A valine in a loop of the target, a DUF3247 family protein from Gammaproteobacteria, lies against the first and third helices of a 79-residue minibinder. All structures and binding effects described here are computed, and none has been measured.

Target sequence: MSRIAPRIHTDPAQIARLEALLPQLDGETQVELILHDGRRLLGTVAVRPTVQQYRNVAGDEGSNGQLRVDDYDTPVQQHHVWLDEIASIRRLPPRV

Starting binder: SEREELERIFELFAESVGDPARYKEFAREIQRHPELRRELLRELRPLVEEYARTGDEGRFRREFERIVAKYRRRLEAAR

Here is the predicted structure of the unmutated complex.
């Protein structure tokens, strides 16, 4: 009961979509994320995320996941992204 | 209940900023004032709905903090 999300999902197709993101998000991977709202984030995955059970504010239960990304240019700044916000993922080449 | 709803909203904020202790005392105190709690919920519900819709964590944090500061002052006046 301590895990709260702004949105939760119960539809099996949506849950499968969230889970399909995970192989692209191993820890230490550098990625470009395009979010459904058009935001673009560049950074390094801190820890590989998981799809877990959450409650929303209304108390309904369902699935989501948190992704933490250290910002590409300012790594001490960490971004928190919910898996259902991700429209696309692209792996970046290693830094030189 | 309104008590449980407020608890979940504060938990959502704590998840968003990673500082669970920052508003702990305020949350406990406001639960002792049902009229102020109801007013606070009226202001927080639209903000939570917007955050759920947009994913704009920064805006959620800023507006949450602004609203809570207003009610913190009202609690101090009620003492």
């Amino acid at each position: 009961m301590s895990r709260i999300a702004p949105r939760i999902h119960t539809d099996p197709a949506q849950i499968a979509r969230l889970e399909a993101l995970l192989p692209q998000l191993d820890g230490e991977t550098q990625v470009e994320l395009i979010l459904h709202d058009g935001r673009r984030l560049l950074g390094t995955v801190a820890v590989r995320p998981t799809v877990q059970q959450y409650r929303n504010v209304a108390g309904d239960e369902g699935s989501n996941g948190q992704l933490r990304v250290d910002d590409y240019d300012t790594p001490v700044q960490q971004h928190h992204v919910w898996l259902d916000e991700i429209a696309s993922i692209r792996r970046l080449p290693p830094r030189v | 209940s309104e008590r449980e709803e407020l608890e979940r909203i504060f938990e959502l904020f704590a998840e968003s900023v990673g500082d669970p202790a920052r508003y702990k005392e305020f949350a406990r105190e406001i639960q002792r004032h049902p009229e102020l709690r109801r007013e606070l919920l009226r202001e927080l519900r639209p903000l939570v709905e917007e955050y759920a819709r947009t994913g704009d964590e920064g805006r959620f944090r800023r507006e949450f903090e602004r609203i809570v500061a207003k009610y913190r002052r009202r609690l101090e006046a009620a003492r």

That valine is target V57, and binder R8, I9, L12 and V48 gather around it. Binder helix 1 also covers target I4, while binder Y51 and A52 rest on target P6. Every change is made to the binder, on the best design so far.

The first trial, A52→V, is predicted to impair binding. In helix 3, A52 sits against target P6, and its backbone hydrogen-bonds to target R7. Valine yields no reliable model of the complex, perhaps because its branched side chain crowds this close approach. Alanine stays.

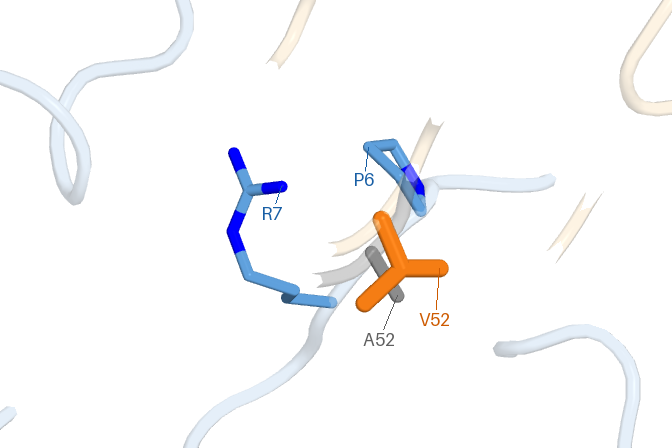
A52→V beside target P6 and R7, with the old side chain gray, the new one orange and target residues blue. The close-ups each come from a single predicted structure, whose polar contacts are dashed; some don't hold up in repeat predictions, and the text doesn't count them.

With E15→Q, predicted affinity improves over the starting design. E15, in helix 1, only grazes target R3, I4, Q66 and H80, whereas glutamine lies against I4 and hydrogen-bonds to its backbone. An amide can donate a hydrogen bond where a carboxylate cannot, which may explain the gain. Q15 is carried forward.

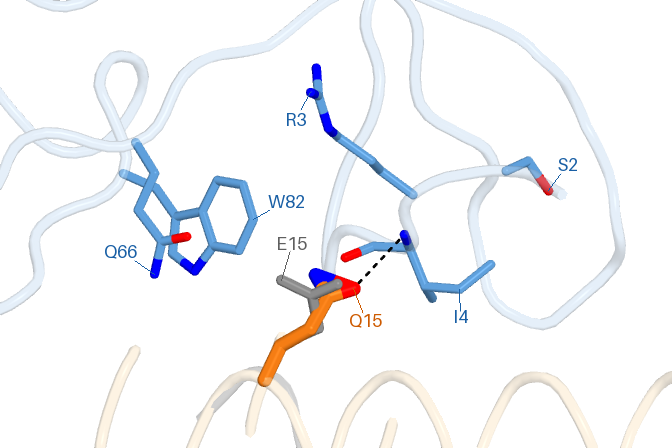
E15→Q with target S2, R3, I4, Q66 and W82.

The variant combining I9→A and T54→D should bind far less tightly than the best design so far. I9 leans on target V57, and T54, in helix 3, brushes target D37 and R39. Lost hydrophobic contact or a new negative charge near D37 could be responsible, but the trial cannot separate them. Neither change is kept.

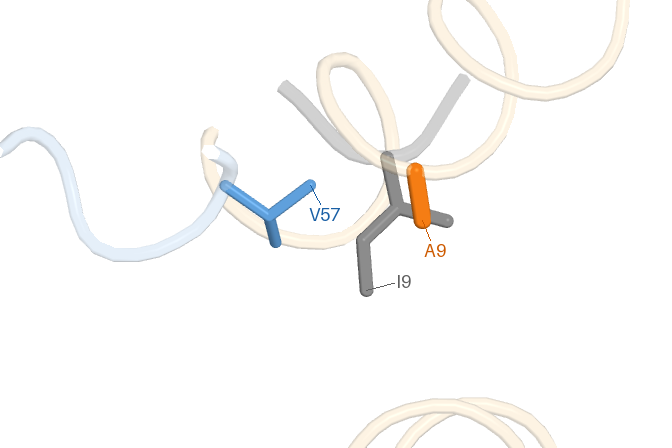
I9→A beside target V57.

A52→M renders the binder much less potent at binding in the prediction, and is dropped. Methionine is flexible but long, and probably cannot fit where alanine meets target P6 while preserving the backbone bond to target R7.

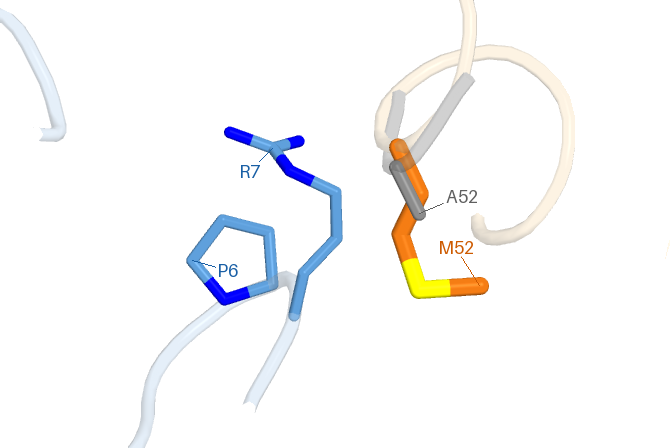
A52→M beside target P6 and R7.

Introduce R8→Y and the result is a steep decline in computed binding. From helix 1, R8 lies along target I4, V57 and G59 and hydrogen-bonds to the backbone of V57 and A58. A rigid aromatic ring is unlikely to reproduce arginine's reach and array of donors, so R8 stays.

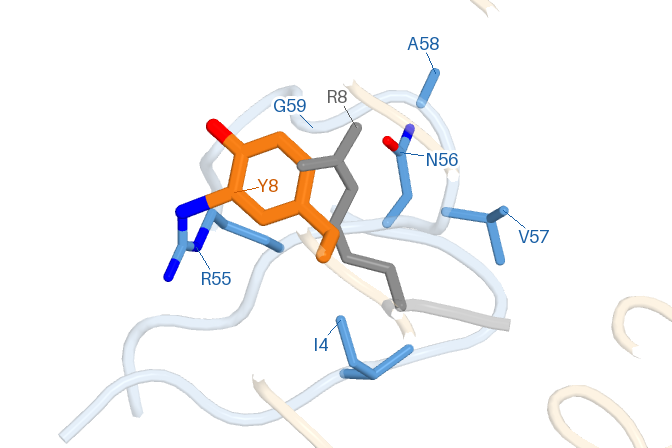
R8→Y with target I4 and the stretch from R55 to G59.

The pair R8→M and A52→F is predicted to impair binding severely. Methionine cannot donate arginine's hydrogen bonds to the target backbone, and phenylalanine puts a large ring where alanine meets target P6. Either could account for the loss, and both are discarded.

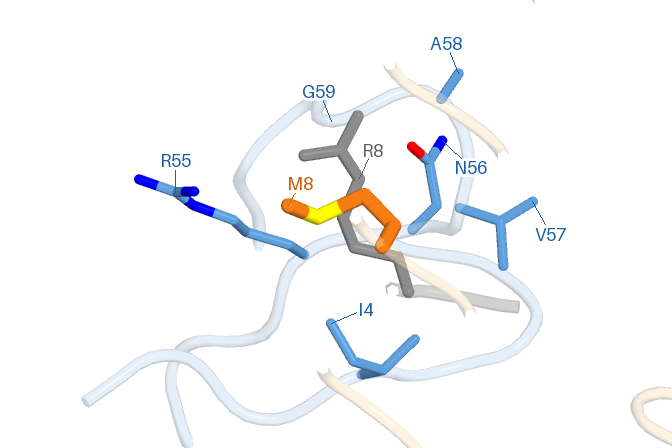
R8→M with target I4 and the stretch from R55 to G59.

With L12→R, modelled affinity falls far below that of the best design so far. L12, in helix 1, nestles among target I4, A5, P6 and V57. Arginine leaves the binder without a dependable placement, plausibly because this nonpolar patch offers little to offset a buried charge. Leucine is retained.

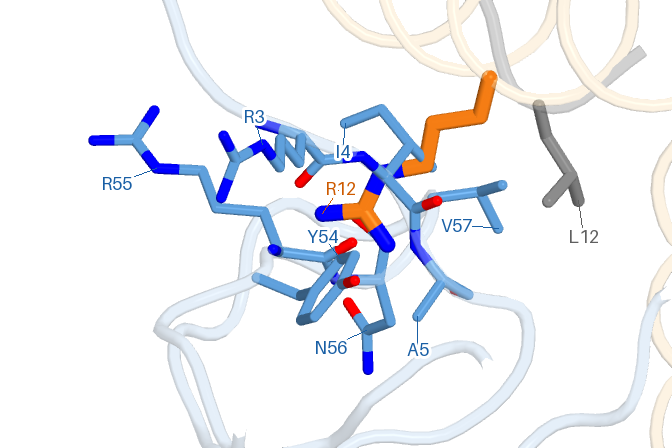
L12→R laid onto the earlier design's pose, with target R3 to A5 and Y54 to V57.

The L12→P variant should bind much less tightly than the best design so far, and is set aside. Proline gives up leucine's reach into that same patch and, lacking a backbone amide hydrogen, probably distorts helix 1.

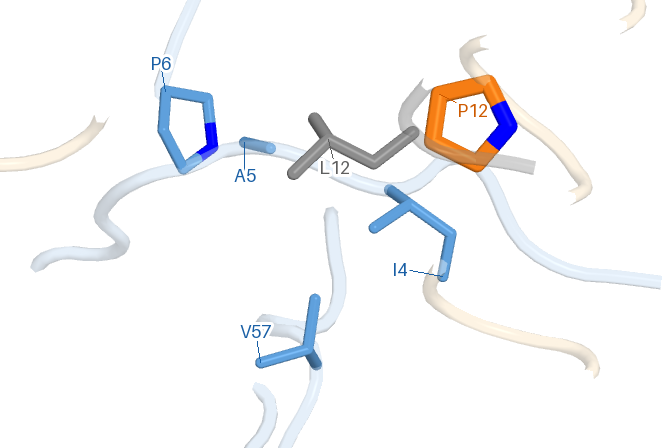
L12→P laid onto the earlier design's pose, with target I4, A5, P6 and V57.

S16→V makes the design a more potent binder in the model. Serine has no lasting contact from this helix 1 position, but valine rests on target H80 and its backbone hydrogen-bonds to target R68. Elsewhere, the backbone of binder Q15 gains a bond to R68, binder E57 gains one to the backbone of H80, and binder L12 loses contact with target P6. The added nonpolar surface may settle the helix in a slightly different position. V16 is kept.

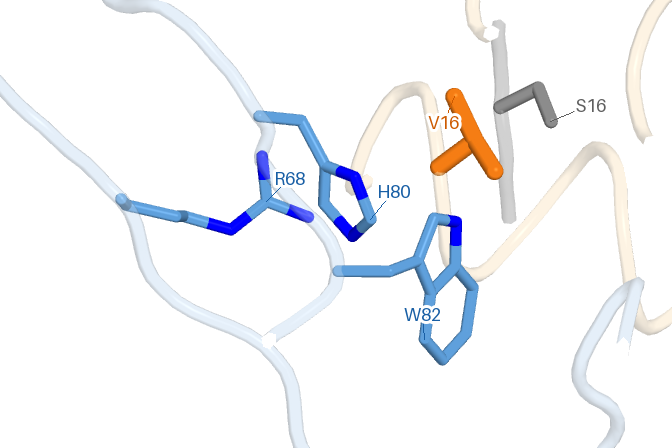
S16→V with target R68, H80 and W82.

Introduce E5→N and predicted binding declines sharply. E5 only skims target V57, so the contacts do not explain the loss. Asparagine's poor helix propensity might unsettle the start of helix 1. Glutamate stays.

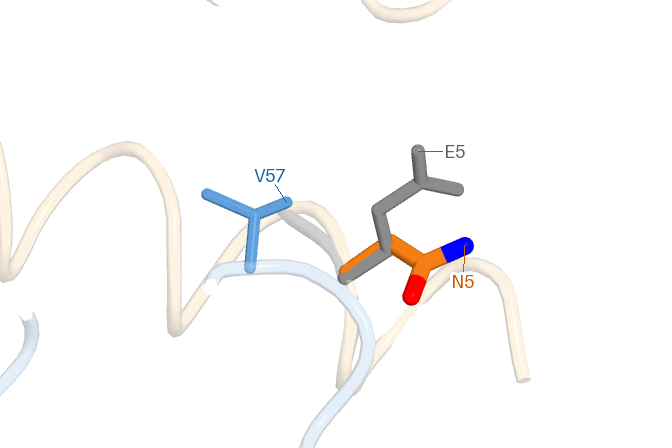
E5→N laid onto the earlier design's pose, beside target V57.

G55→H is expected to impair binding greatly, and is not adopted. G55 lies in the loop after helix 3, where its backbone hydrogen-bonds to target R39. The turn may need backbone angles that suit glycine, or may lack room for a ring.

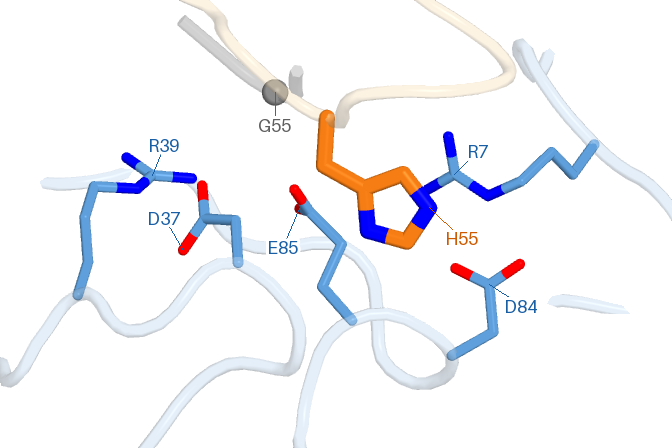
G55→H with target R7, D37, R39, D84 and E85.

With E11→Q and E57→S together, computed affinity rises above that of the best design so far. Q11 keeps glutamate's contact with target I4, reaches target M1 and hydrogen-bonds to the backbone of target S2. In helix 4, S57 gives up the bond to the backbone of target H80. The new amide contact is a plausible source of the gain, although neither change is tested alone. Both are carried forward.

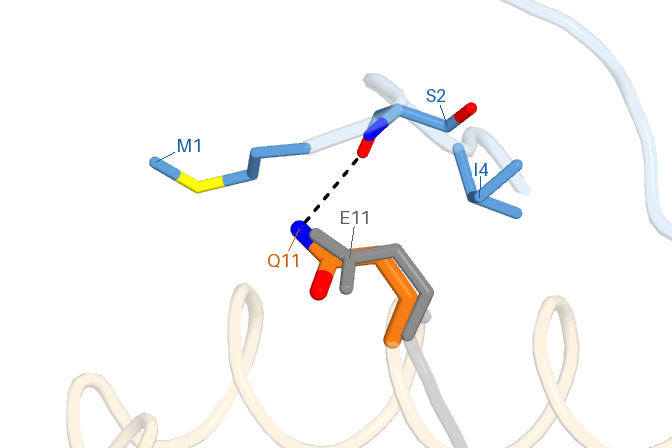
E11→Q with target M1, S2 and I4.

The A52→E variant should bind far more weakly than the best design so far, and is rejected. Glutamate might seem suited to target R7, but alanine's bond to that residue comes from its backbone. As with the other replacements here, crowding against target P6 is the likelier influence.

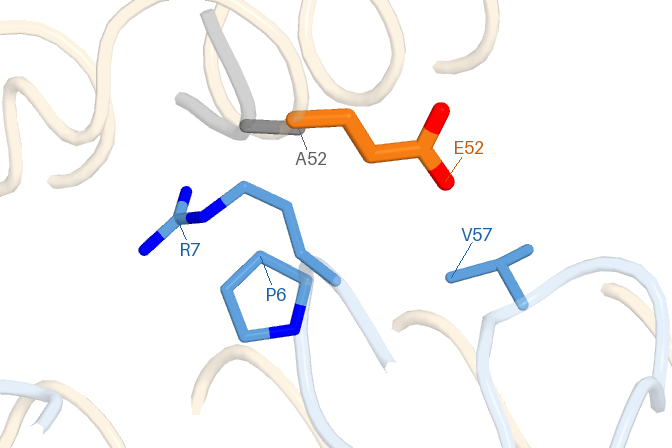
A52→E with target P6, R7 and V57.

V17→T and D56→N together raise the binder's predicted potency, and both are kept. Position 17, in helix 1, has no steady contact before or after, while N56 in the binder's loop only just reaches target R39. These contacts do not explain the improvement or show which change matters.

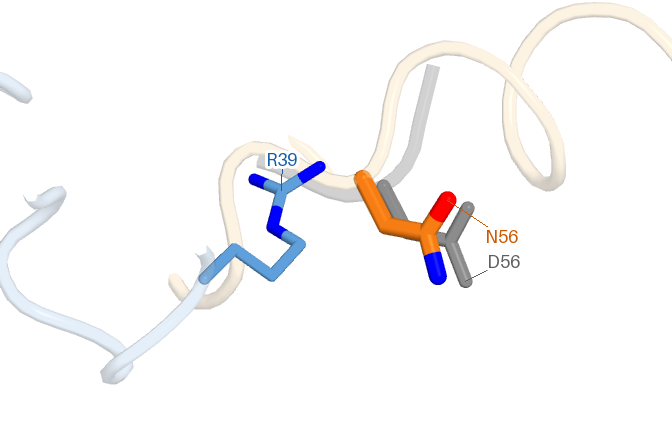
D56→N beside target R39.

Introduce R8→L with G55→Q and the outcome is a large drop in modelled binding. Leucine cannot make arginine's bonds to the backbone of target V57 and A58, and glutamine may disturb the turn that meets target R39. Their separate effects are unknown, and neither is retained.

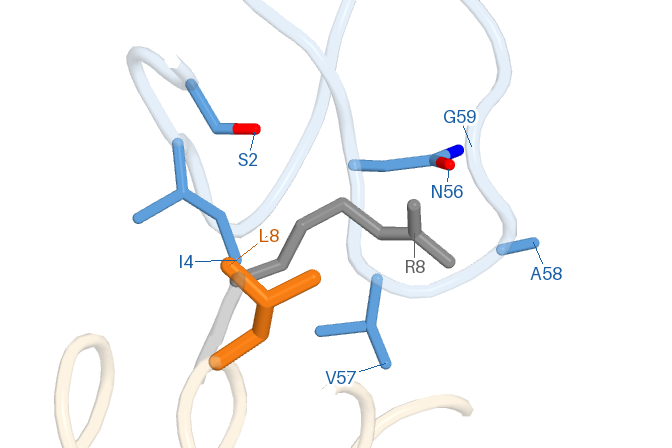
R8→L with target S2, I4 and N56 to G59.

Combining L12→I with Q15→E is predicted to impair binding severely. By now L12 touches target I4 and A5, while Q15 lies against target R3 and I4, bonding to the I4 backbone and, through its own backbone, to target R68. Isoleucine's branching may fit poorly, and glutamate undoes an earlier gain, but the loss cannot be assigned to either alone. Both are dropped.

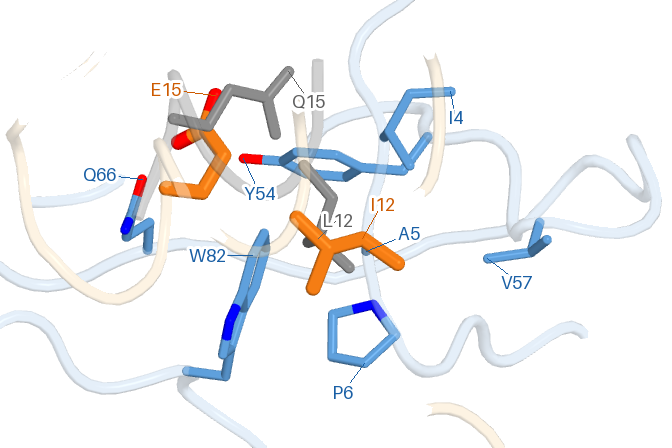
Q15→E and L12→I with target I4, A5, P6, Y54, V57, Q66 and W82.

The best design overall carries E11→Q, E15→Q, S16→V, V17→T, D56→N and E57→S. It is predicted to bind far better than the starting design, and its interface is modelled with confidence.

Final binder: SEREELERIFQLFAQVTGDPARYKEFAREIQRHPELRRELLRELRPLVEEYARTGNSGRFRREFERIVAKYRRRLEAAR

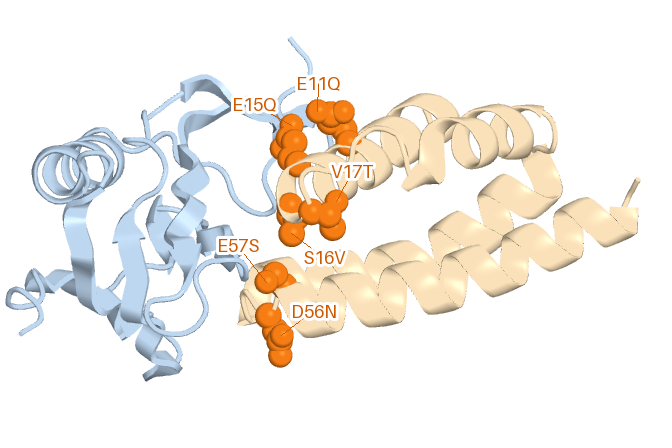
The whole final complex, with the target pale blue, the binder pale orange and side chains that differ from the start as orange spheres.

The predictions favor a binder whose first helix combines nonpolar packing with hydrogen bonds to the target's backbone. That means arginine at position 8 for target V57 and A58, and glutamine at 15 for target I4. Glutamine at 11 similarly reaches target S2, though its support comes from a paired change. Leucine at 12 covers target I4 and A5, valine at 16 meets target H80, and hydrophobic binder I9 and V48 flank target V57. Binder Y51, never varied, rests on target P6 and hydrogen-bonds to target W82.

Where the binder's backbone approaches target R7 and R39, the predictions favor very small residues: alanine at 52 and glycine at 55. They disfavor added bulk at those positions, charge or proline at 12, asparagine at 5, and giving up the arginine at 8.